The starting design is an antibody Fv directed at a DUF982 domain-containing protein from Mesorhizobium.

Target: MEGDAFRQPVFVGENGYIQKIDCVMDAIEFLEEWPVEKRGLLHAAACEACYSAYDGRKPVEAAHKAFTTWARKIGVIEDVPTAPPWMTGPKISNADLL

Starting design: VH: QVQLVQSGAEVKKPGASVKVSCKAFGYTFTNAFIHWVRQAPGQGLEWVGWIDADSGETNYAQKFQGRVTMTRDTSISTAYMELSRLRSDDTAVYYCARALKEDLLRPIWGQGTMVTVSS VL: DIQMTQSPSSVSASVGDRVTIACRASESVQYELNWYQQRPGKAPQLLIYAADDLESGVPSRFSGSGSGTDFTLTINSLQPEDFATYYCQQINLQGSTFGGGTKLEIK

Modelled complex:
């Protein structure tokens, strides 16, 4: 759904990779894969906000905020800075880092 | 302006019942749980229970099971707590608190309703 | 049922002091713990939610820490308006339990 895109993606760390959460559906999938025994009130609130946004009942921005709040609390969020101009591209060299 | 406005103070005799109201403003009433919390004079906070404003489902603290009934009227955005067979130790301020289903850890509280139970 | 043990029950302090208040749960509550300030005659006001997240409009001298069973509220550089009673609250989908409260008094 085009209308469910986040204005700013949320980056989460999982299984040695940073995963980009670009839209409400990406957030829903991540929340639904979270282990049931680790779910709490912030997970429930993020799900409700995301489902409401997916259904068109509430703004996508509310889902973004609720998801980000949950992800930060459980420690999976990655604060990825804007890449310096010399780091834009398919690779990063030691000269770019030095 | 999100706000919960509770009914006025009540004085009751032992054995009577009391029904406290909590009217919601500034948000979608059915998108929340309404908690009830009481505080006896000079004492701490005590959770009484919650109601899901959408479904009407309730969950009560064990201490109040059998004496408390929580209801709501979605047409007027109002939650109610009724406590029966009142005793003097039910004298307390009764608060309602709203927790949005997308924001369950950040409730907003009403102003409180004093209920006094005395002979 | 989860029991919440709050300590101390009261504390005397001076403006500018650093104060810590502890809250212990009888079993793990993960991060589902709130802190409230209550001034006499007023409803409780949320300070900290989810163990360590500061509520909007709350001064940065307040902070929360801990997870699981042991939690702390810290007030850095105490101000005159901070003399009040503080409560921790555990909350989950089944219900809620409050700590017994900590009264913070001016020395």
């Amino acid at each position: 759904m085009e209308g469910d895109a986040f204005r700013q993606p949320v980056f989460v760390g999982e299984n040695g990779y940073i995963q980009k959460i670009d839209c409400v559906m990406d957030a829903i999938e991540f929340l639904e894969e979270w282990p049931v025994e680790k779910r709490g009130l912030l997970h429930a609130a993020a799900c409700e906000a995301c489902y409401s946004a997916y259904d068109g009942r509430k703004p996508v921005e509310a889902a973004h905020k609720a998801f980000t709040t949950w992800a930060r609390k459980i420690g999976v969020i990655e604060d990825v800075p804007t890449a310096p101009p010399w780091m834009t591209g398919p690779k990063i060299s030691n000269a770019d880092l030095l | 302006q999100v706000q919960l406005v509770q009914s006025g103070a009540e004085v009751k005799k032992p054995g009577a019942s009391v029904k406290v109201s909590c009217k919601a403003f500034g948000y979608t009433f059915t998108n929340a749980f309404i908690h009830w919390v009481r505080q006896a004079p000079g004492q701490g906070l005590e959770w009484v229970g919650w109601i899901d404003a959408d479904s009407g489902e309730t969950n009560y603290a064990q201490k109040f099971q059998g004496r408390v009934t929580m209801t709501r009227d979605t047409s007027i955005s109002t939650a109610y707590m009724e406590l029966s067979r009142l005793r003097s130790d039910d004298t307390a301020v009764y608060y309602c608190a709203r927790a949005l289903k997308e924001d369950l850890l950040r409730p907003i509280w009403g102003q409180g309703t004093m209920v006094t139970v005395s002979s | 049922d989860i029991q919440m043990t709050q300590s101390p029950s009261s504390v005397s302090a001076s403006v500018g002091d650093r104060v810590t208040i502890a809250c212990r749960a009888s079993e793990s509550v993960q991060y589902e713990l709130n802190w409230y300030q209550q001034r006499p005659g007023k409803a409780p006001q949320l300070l900290i939610y989810a163990a360590d997240d500061l509520e909007s409009g709350v001064p940065s001298r307040f902070s929360g820490s801990g997870s699981g069973t042991d939690f702390t509220l810290t007030i850095n550089s105490l101000q005159p308006e901070d003399f009040a009673t503080y409560y921790c609250q555990q909350i989950n989908l089944q219900g809620s339990t409050f700590g017994g409260g900590t009264k913070l008094e001016i020395k």

Residues are numbered sequentially along each chain, not by an antibody scheme. All structures and changes in binding are computed predictions, not measurements.

In CDR-H3, heavy-chain L104 and L105 lie against target L41, with L105 also reaching L42. Heavy-chain K101 and E102 meet target E48 and A49, and E102 pairs with target K58. Light-chain E32, I91 and L93 also gather around target L41, while light-chain Y31, A50, D52 and D53 engage target K73. Each mutant is made from the best design so far, called the template.

## Mutant 1: light-chain D53K

The predicted effect of light-chain D53K on binding is to weaken it. In the template, this CDR-L2 aspartate forms a salt bridge with target K73. The mutant cannot be placed reliably, but lysine would presumably turn that attraction into repulsion. The template is retained.

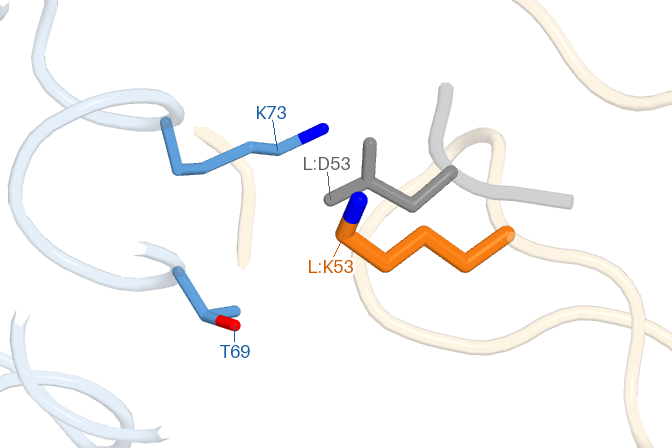
Light-chain D53K with target T69 and K73, showing the old side chain in gray, the new one in orange and target residues in blue. These views use one predicted model apiece and draw its polar contacts as dashes; the discussion ignores those that don't recur across predictions.

## Mutant 2: light-chain Y31L and D52Y

According to the model, light-chain Y31L with D52Y probably lowers affinity sharply. Y31 in CDR-L1 rests against target L42, K73 and I74, and D52 in CDR-L2 pairs with K73. No dependable pose emerges. Losing both a broad ring and a complementary charge could account for the result, and neither mutation is kept.

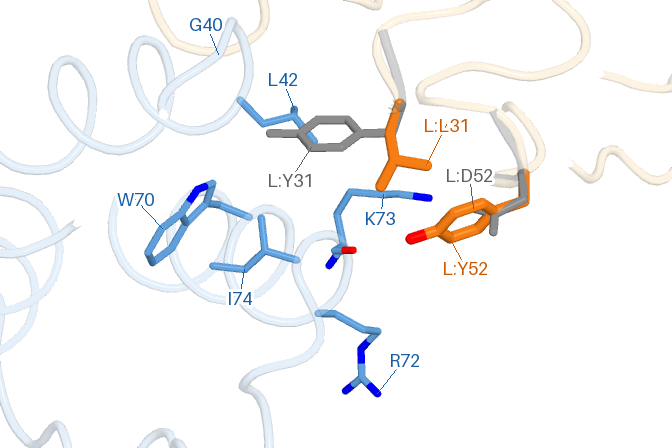
Light-chain Y31L and D52Y, overlaid on the template's pose, with target G40, L42, W70, R72, K73 and I74.

## Mutant 3: heavy-chain L105N

If the binder acquires heavy-chain L105N, the complex is expected to be about as stable as before. Asparagine touches target L41 and L42 just as leucine does, suggesting that this CDR-H3 position tolerates a polar side chain of similar size. The template keeps leucine.

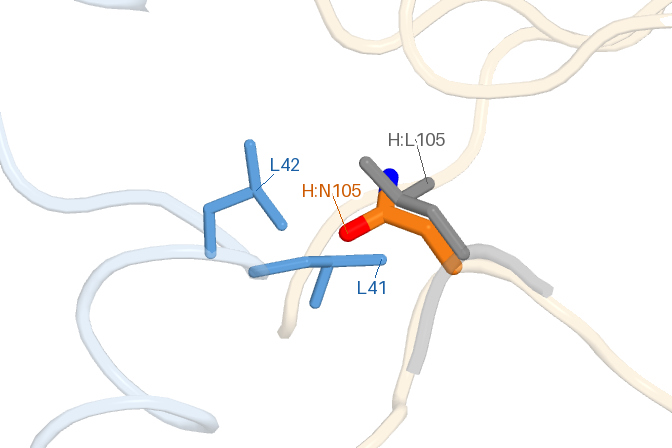
Heavy-chain L105N with target L41 and L42.

## Mutant 4: light-chain E32D

Introduced into the template, light-chain E32D is predicted to tighten binding. Both acids sit against target G40 and L41, where a loop enters a helix, and hydrogen-bond to the L41 backbone. Nearby, light-chain Q30 gains contact with target K38, while light-chain Y31 loses target L42. The shorter, less flexible aspartate may hold the same bond while letting CDR-L1 settle more favorably. This mutant becomes the template.

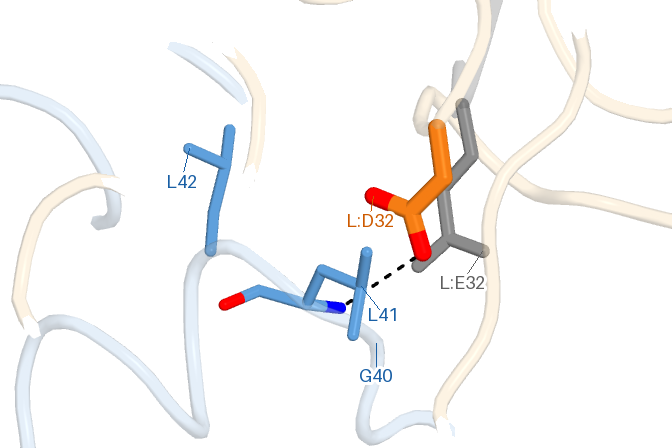
Light-chain E32D with target G40, L41 and L42.

## Mutant 5: heavy-chain L105I and light-chain D32F

Heavy-chain L105I and light-chain D32F are evaluated together. This binder is computed to bind far more weakly than the template and is set aside. Its pose is uncertain. Isoleucine preserves the hydrophobic character facing target L41 and L42, whereas phenylalanine cannot supply the side-chain hydrogen bond to the L41 backbone. D32F is thus the likelier cause, though it is not isolated.

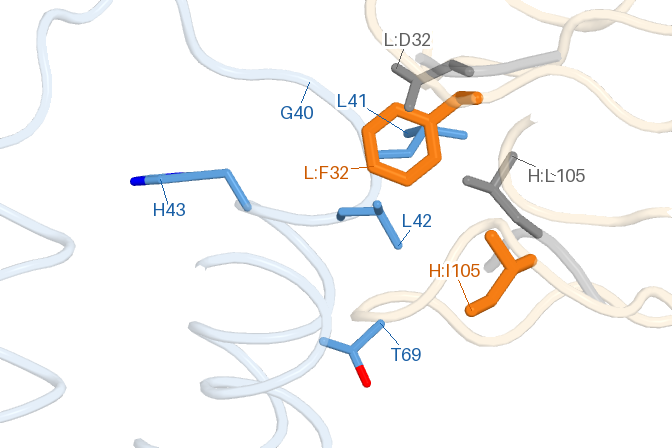
Light-chain D32F and heavy-chain L105I, overlaid on the template's pose, with target G40, L41, L42, H43 and T69.

## Mutant 6: light-chain Q30W and D53P

Light-chain Q30W with D53P yields a binder predicted to grip the target much less firmly than the template does. Tryptophan keeps the glutamine's contact with target K38. Proline gives up the salt bridge to target K73, makes no lasting contact of its own, and might also distort CDR-L2. The pair is dropped.

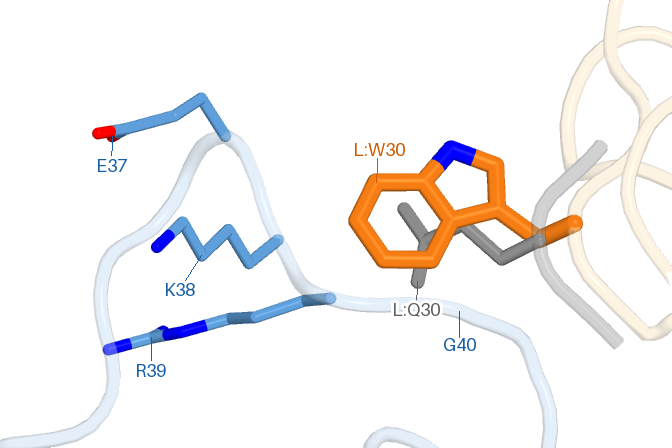
Light-chain Q30W with target E37, K38, R39 and G40.

## Mutant 7: light-chain I91V and L93F

What light-chain I91V and L93F do to predicted binding is leave it roughly as it is. Both CDR-L3 positions still touch target L41, and phenylalanine extends to G40 and A44. The wider contact brings no evident net benefit, although opposing effects of the two mutations cannot be excluded. The template stands.

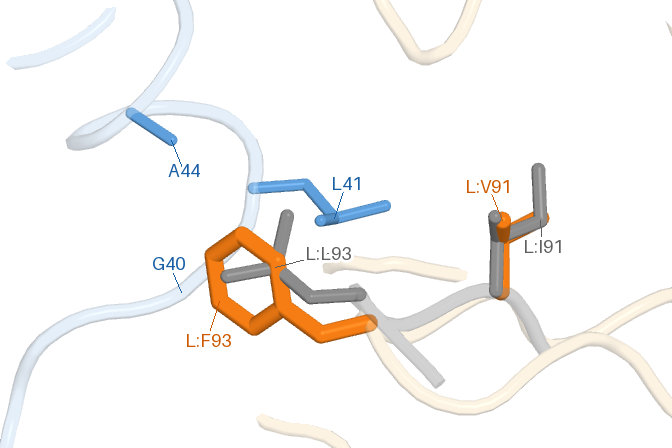
Light-chain L93F and I91V with target G40, L41 and A44.

## Mutant 8: light-chain Q30W

Per the model, light-chain Q30W alone probably lowers affinity. Either side chain lies against target K38, so the contacts do not explain the loss. The decline is smaller than in mutant 6, implying that D53P adds a penalty there. Glutamine stays.

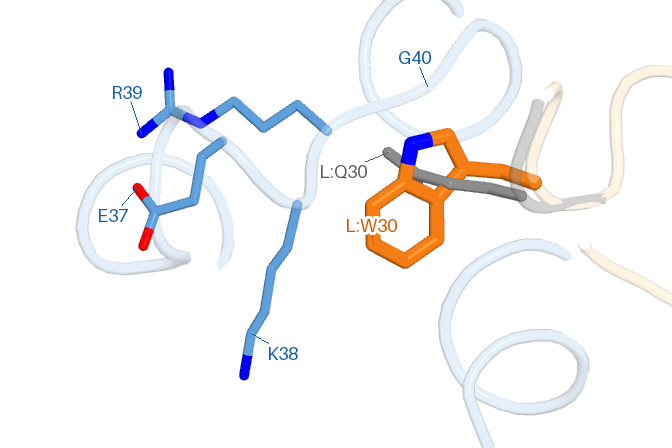
Light-chain Q30W with target E37, K38, R39 and G40.

## Mutant 9: heavy-chain K101N and light-chain D32F

Should the binder acquire heavy-chain K101N and light-chain D32F, the modelled complex is far less stable. In the template, K101 lies against target E48 and D32 bonds to the target L41 backbone. The new contacts cannot be assigned with confidence. A second large loss involving D32F points toward that mutation, but removing a positive charge near E48 may contribute. Neither is adopted.

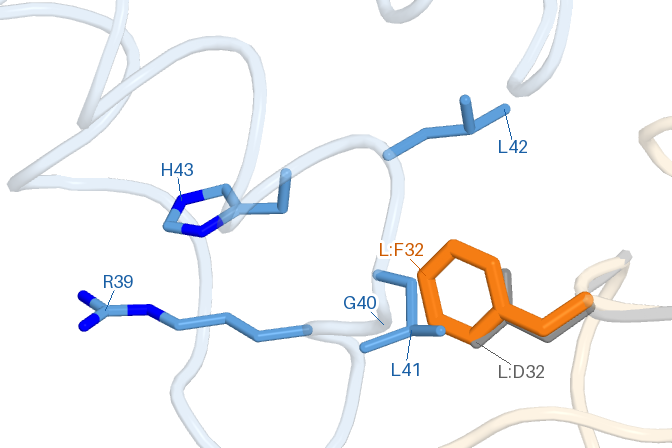
Light-chain D32F, overlaid on the template's pose, with target R39, G40, L41, L42 and H43.

## Mutant 10: heavy-chain K101R and light-chain D32N

Built into the template, heavy-chain K101R and light-chain D32N are predicted to loosen binding greatly. No trustworthy pose results. Arginine preserves the positive charge near target E48, while asparagine keeps the size of aspartate but not its charge. Backbone amides at the start of a helix often favor a carboxylate, which may apply at target L41, though the bulkier arginine could also be responsible. The template is unchanged.

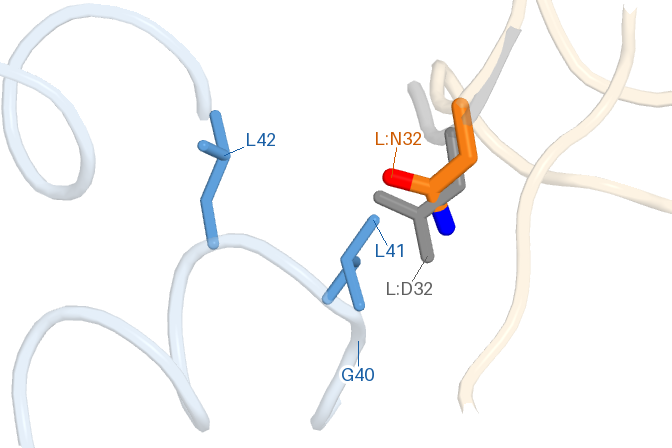
Light-chain D32N with target G40, L41 and L42.

## Mutant 11: heavy-chain E102Y and L105V

Heavy-chain E102Y and L105V are assessed as a pair. This binder is expected to bind more weakly than the template and is not carried forward. Valine still touches target L41 and L42. Tyrosine stays against target A49 but lacks the salt bridge to K58, and heavy-chain K101 loses target E48. The missing charge pair is a plausible cause.

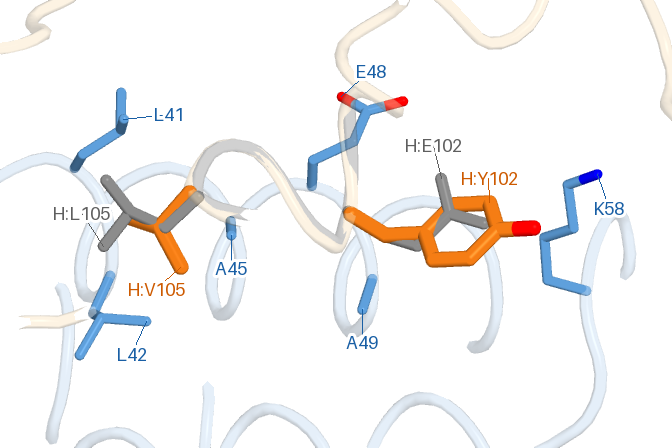
Heavy-chain E102Y and L105V with target L41, L42, A45, E48, A49 and K58.

## Mutant 12: heavy-chain L104E and light-chain Q30D

Heavy-chain L104E with light-chain Q30D gives a binder whose computed grip is much less firm than the template's. Glutamate remains against target L41, probably at the cost of placing a charge on a hydrophobic surface. Aspartate only grazes target K38 and G40, where glutamine rests against K38, and heavy-chain K101 again loses target E48. Either mutation may contribute, and both are discarded.

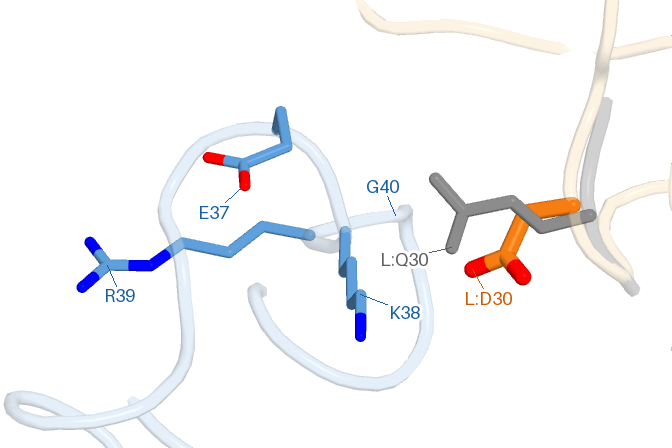
Light-chain Q30D with target E37, K38, R39 and G40.

## Mutant 13: heavy-chain E102D and light-chain I91L

The predicted effect of heavy-chain E102D with light-chain I91L is to strengthen binding. Aspartate keeps the contact with target A49 and the salt bridge to K58, and now also touches E48. Leucine only brushes target L41, which isoleucine contacts more fully. A closer fit of CDR-H3 along the helix may be responsible, but the mutations are not tested separately. Both enter the template.

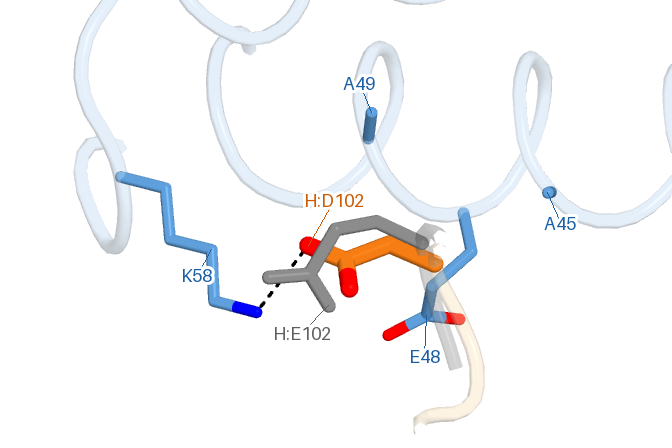
Heavy-chain E102D with target A45, E48, A49 and K58.

## Mutant 14: light-chain Y31G and D32S

In the model, light-chain Y31G with D32S probably lowers affinity severely. The mutant has no well-defined placement. Glycine removes the ring that lies against target K73 and I74, and serine removes the carboxylate that bonds to the target L41 backbone, so CDR-L1 likely loses much of its hold. The template is retained.

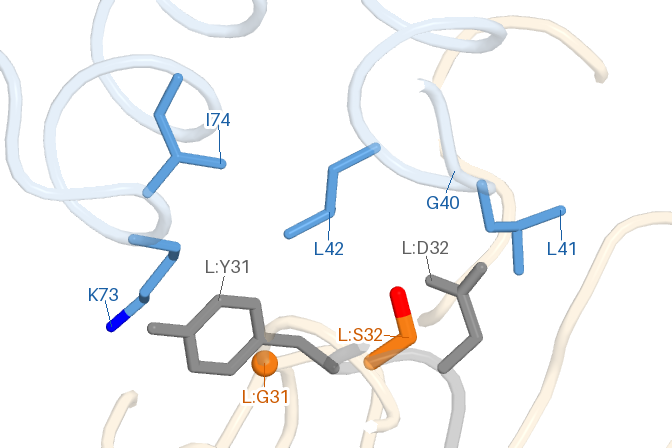
Light-chain D32S and Y31G with target G40, L41, L42, K73 and I74.

## Mutant 15: heavy-chain N31D and light-chain N92S

If the binder acquires heavy-chain N31D and light-chain N92S, the complex is predicted to be more stable. In CDR-H1, asparagine scarcely reaches target K58, whereas aspartate forms a salt bridge with it. Light-chain position 92 has only marginal contact with target L41 before and after. The new charge pair is the readiest explanation, although N92S may contribute. Both are kept.

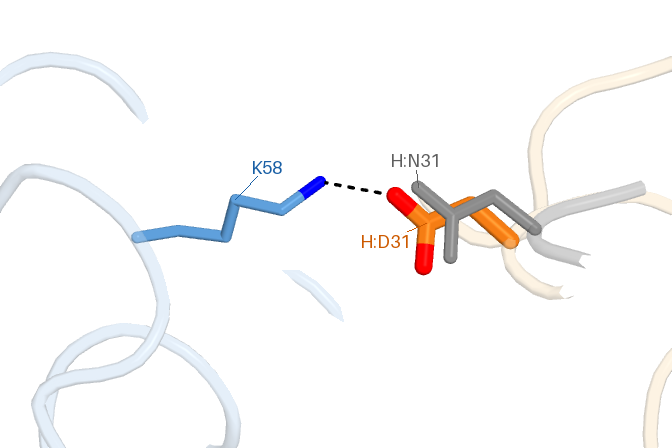
Heavy-chain N31D with target K58.

## The final design and the target's preferences

Mutant 15 ranks highest, with a confidently modelled interface and predicted binding far better than that of the starting design. It carries heavy-chain N31D and E102D and light-chain E32D, I91L and N92S.

Final design: VH: QVQLVQSGAEVKKPGASVKVSCKAFGYTFTDAFIHWVRQAPGQGLEWVGWIDADSGETNYAQKFQGRVTMTRDTSISTAYMELSRLRSDDTAVYYCARALKDDLLRPIWGQGTMVTVSS VL: DIQMTQSPSSVSASVGDRVTIACRASESVQYDLNWYQQRPGKAPQLLIYAADDLESGVPSRFSGSGSGTDFTLTINSLQPEDFATYYCQQLSLQGSTFGGGTKLEIK

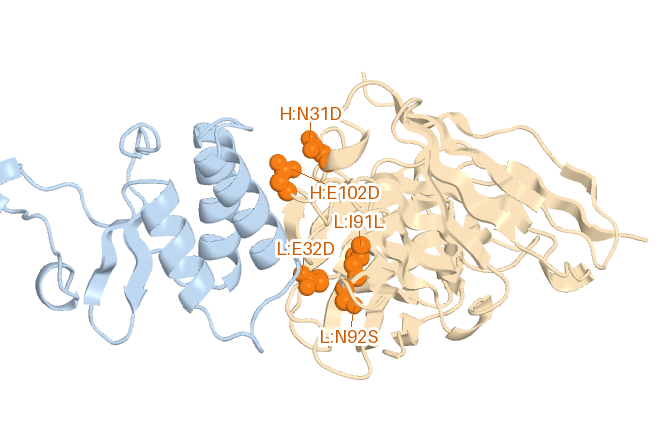
The final complex, with the target in pale blue, the binder in pale orange and side chains that differ from the starting design as orange spheres.

The predictions favor a hydrophobic center flanked by acidic residues. In the final complex, heavy-chain L104 and L105 and light-chain L93 cover target L41, with L104 extending to A44 and A45. Light-chain position 32 bonds to the backbone of target L41, and aspartate is preferred there to glutamate. Heavy-chain position 105 tolerates asparagine, and light-chain positions 91 and 93 accept the other hydrophobic residues tried.

On one flank, target K73 is best met by light-chain D52 and D53, the ring of Y31 and the backbone of A50. On the other, the predictions favor aspartates at heavy-chain positions 31 and 102. In the final model, D31 holds the salt bridge to target K58, while D102 lies against target E48 and A49 and heavy-chain K101 against E48.

The predictions disfavor an uncharged residue at light-chain position 32, a smaller one at 31, tryptophan at 30, a negative charge at heavy-chain position 104, and removal of the acids facing target K58 or K73. Apart from light-chain D53K and Q30W, these cautions rest on paired mutations and are less certain for any single position.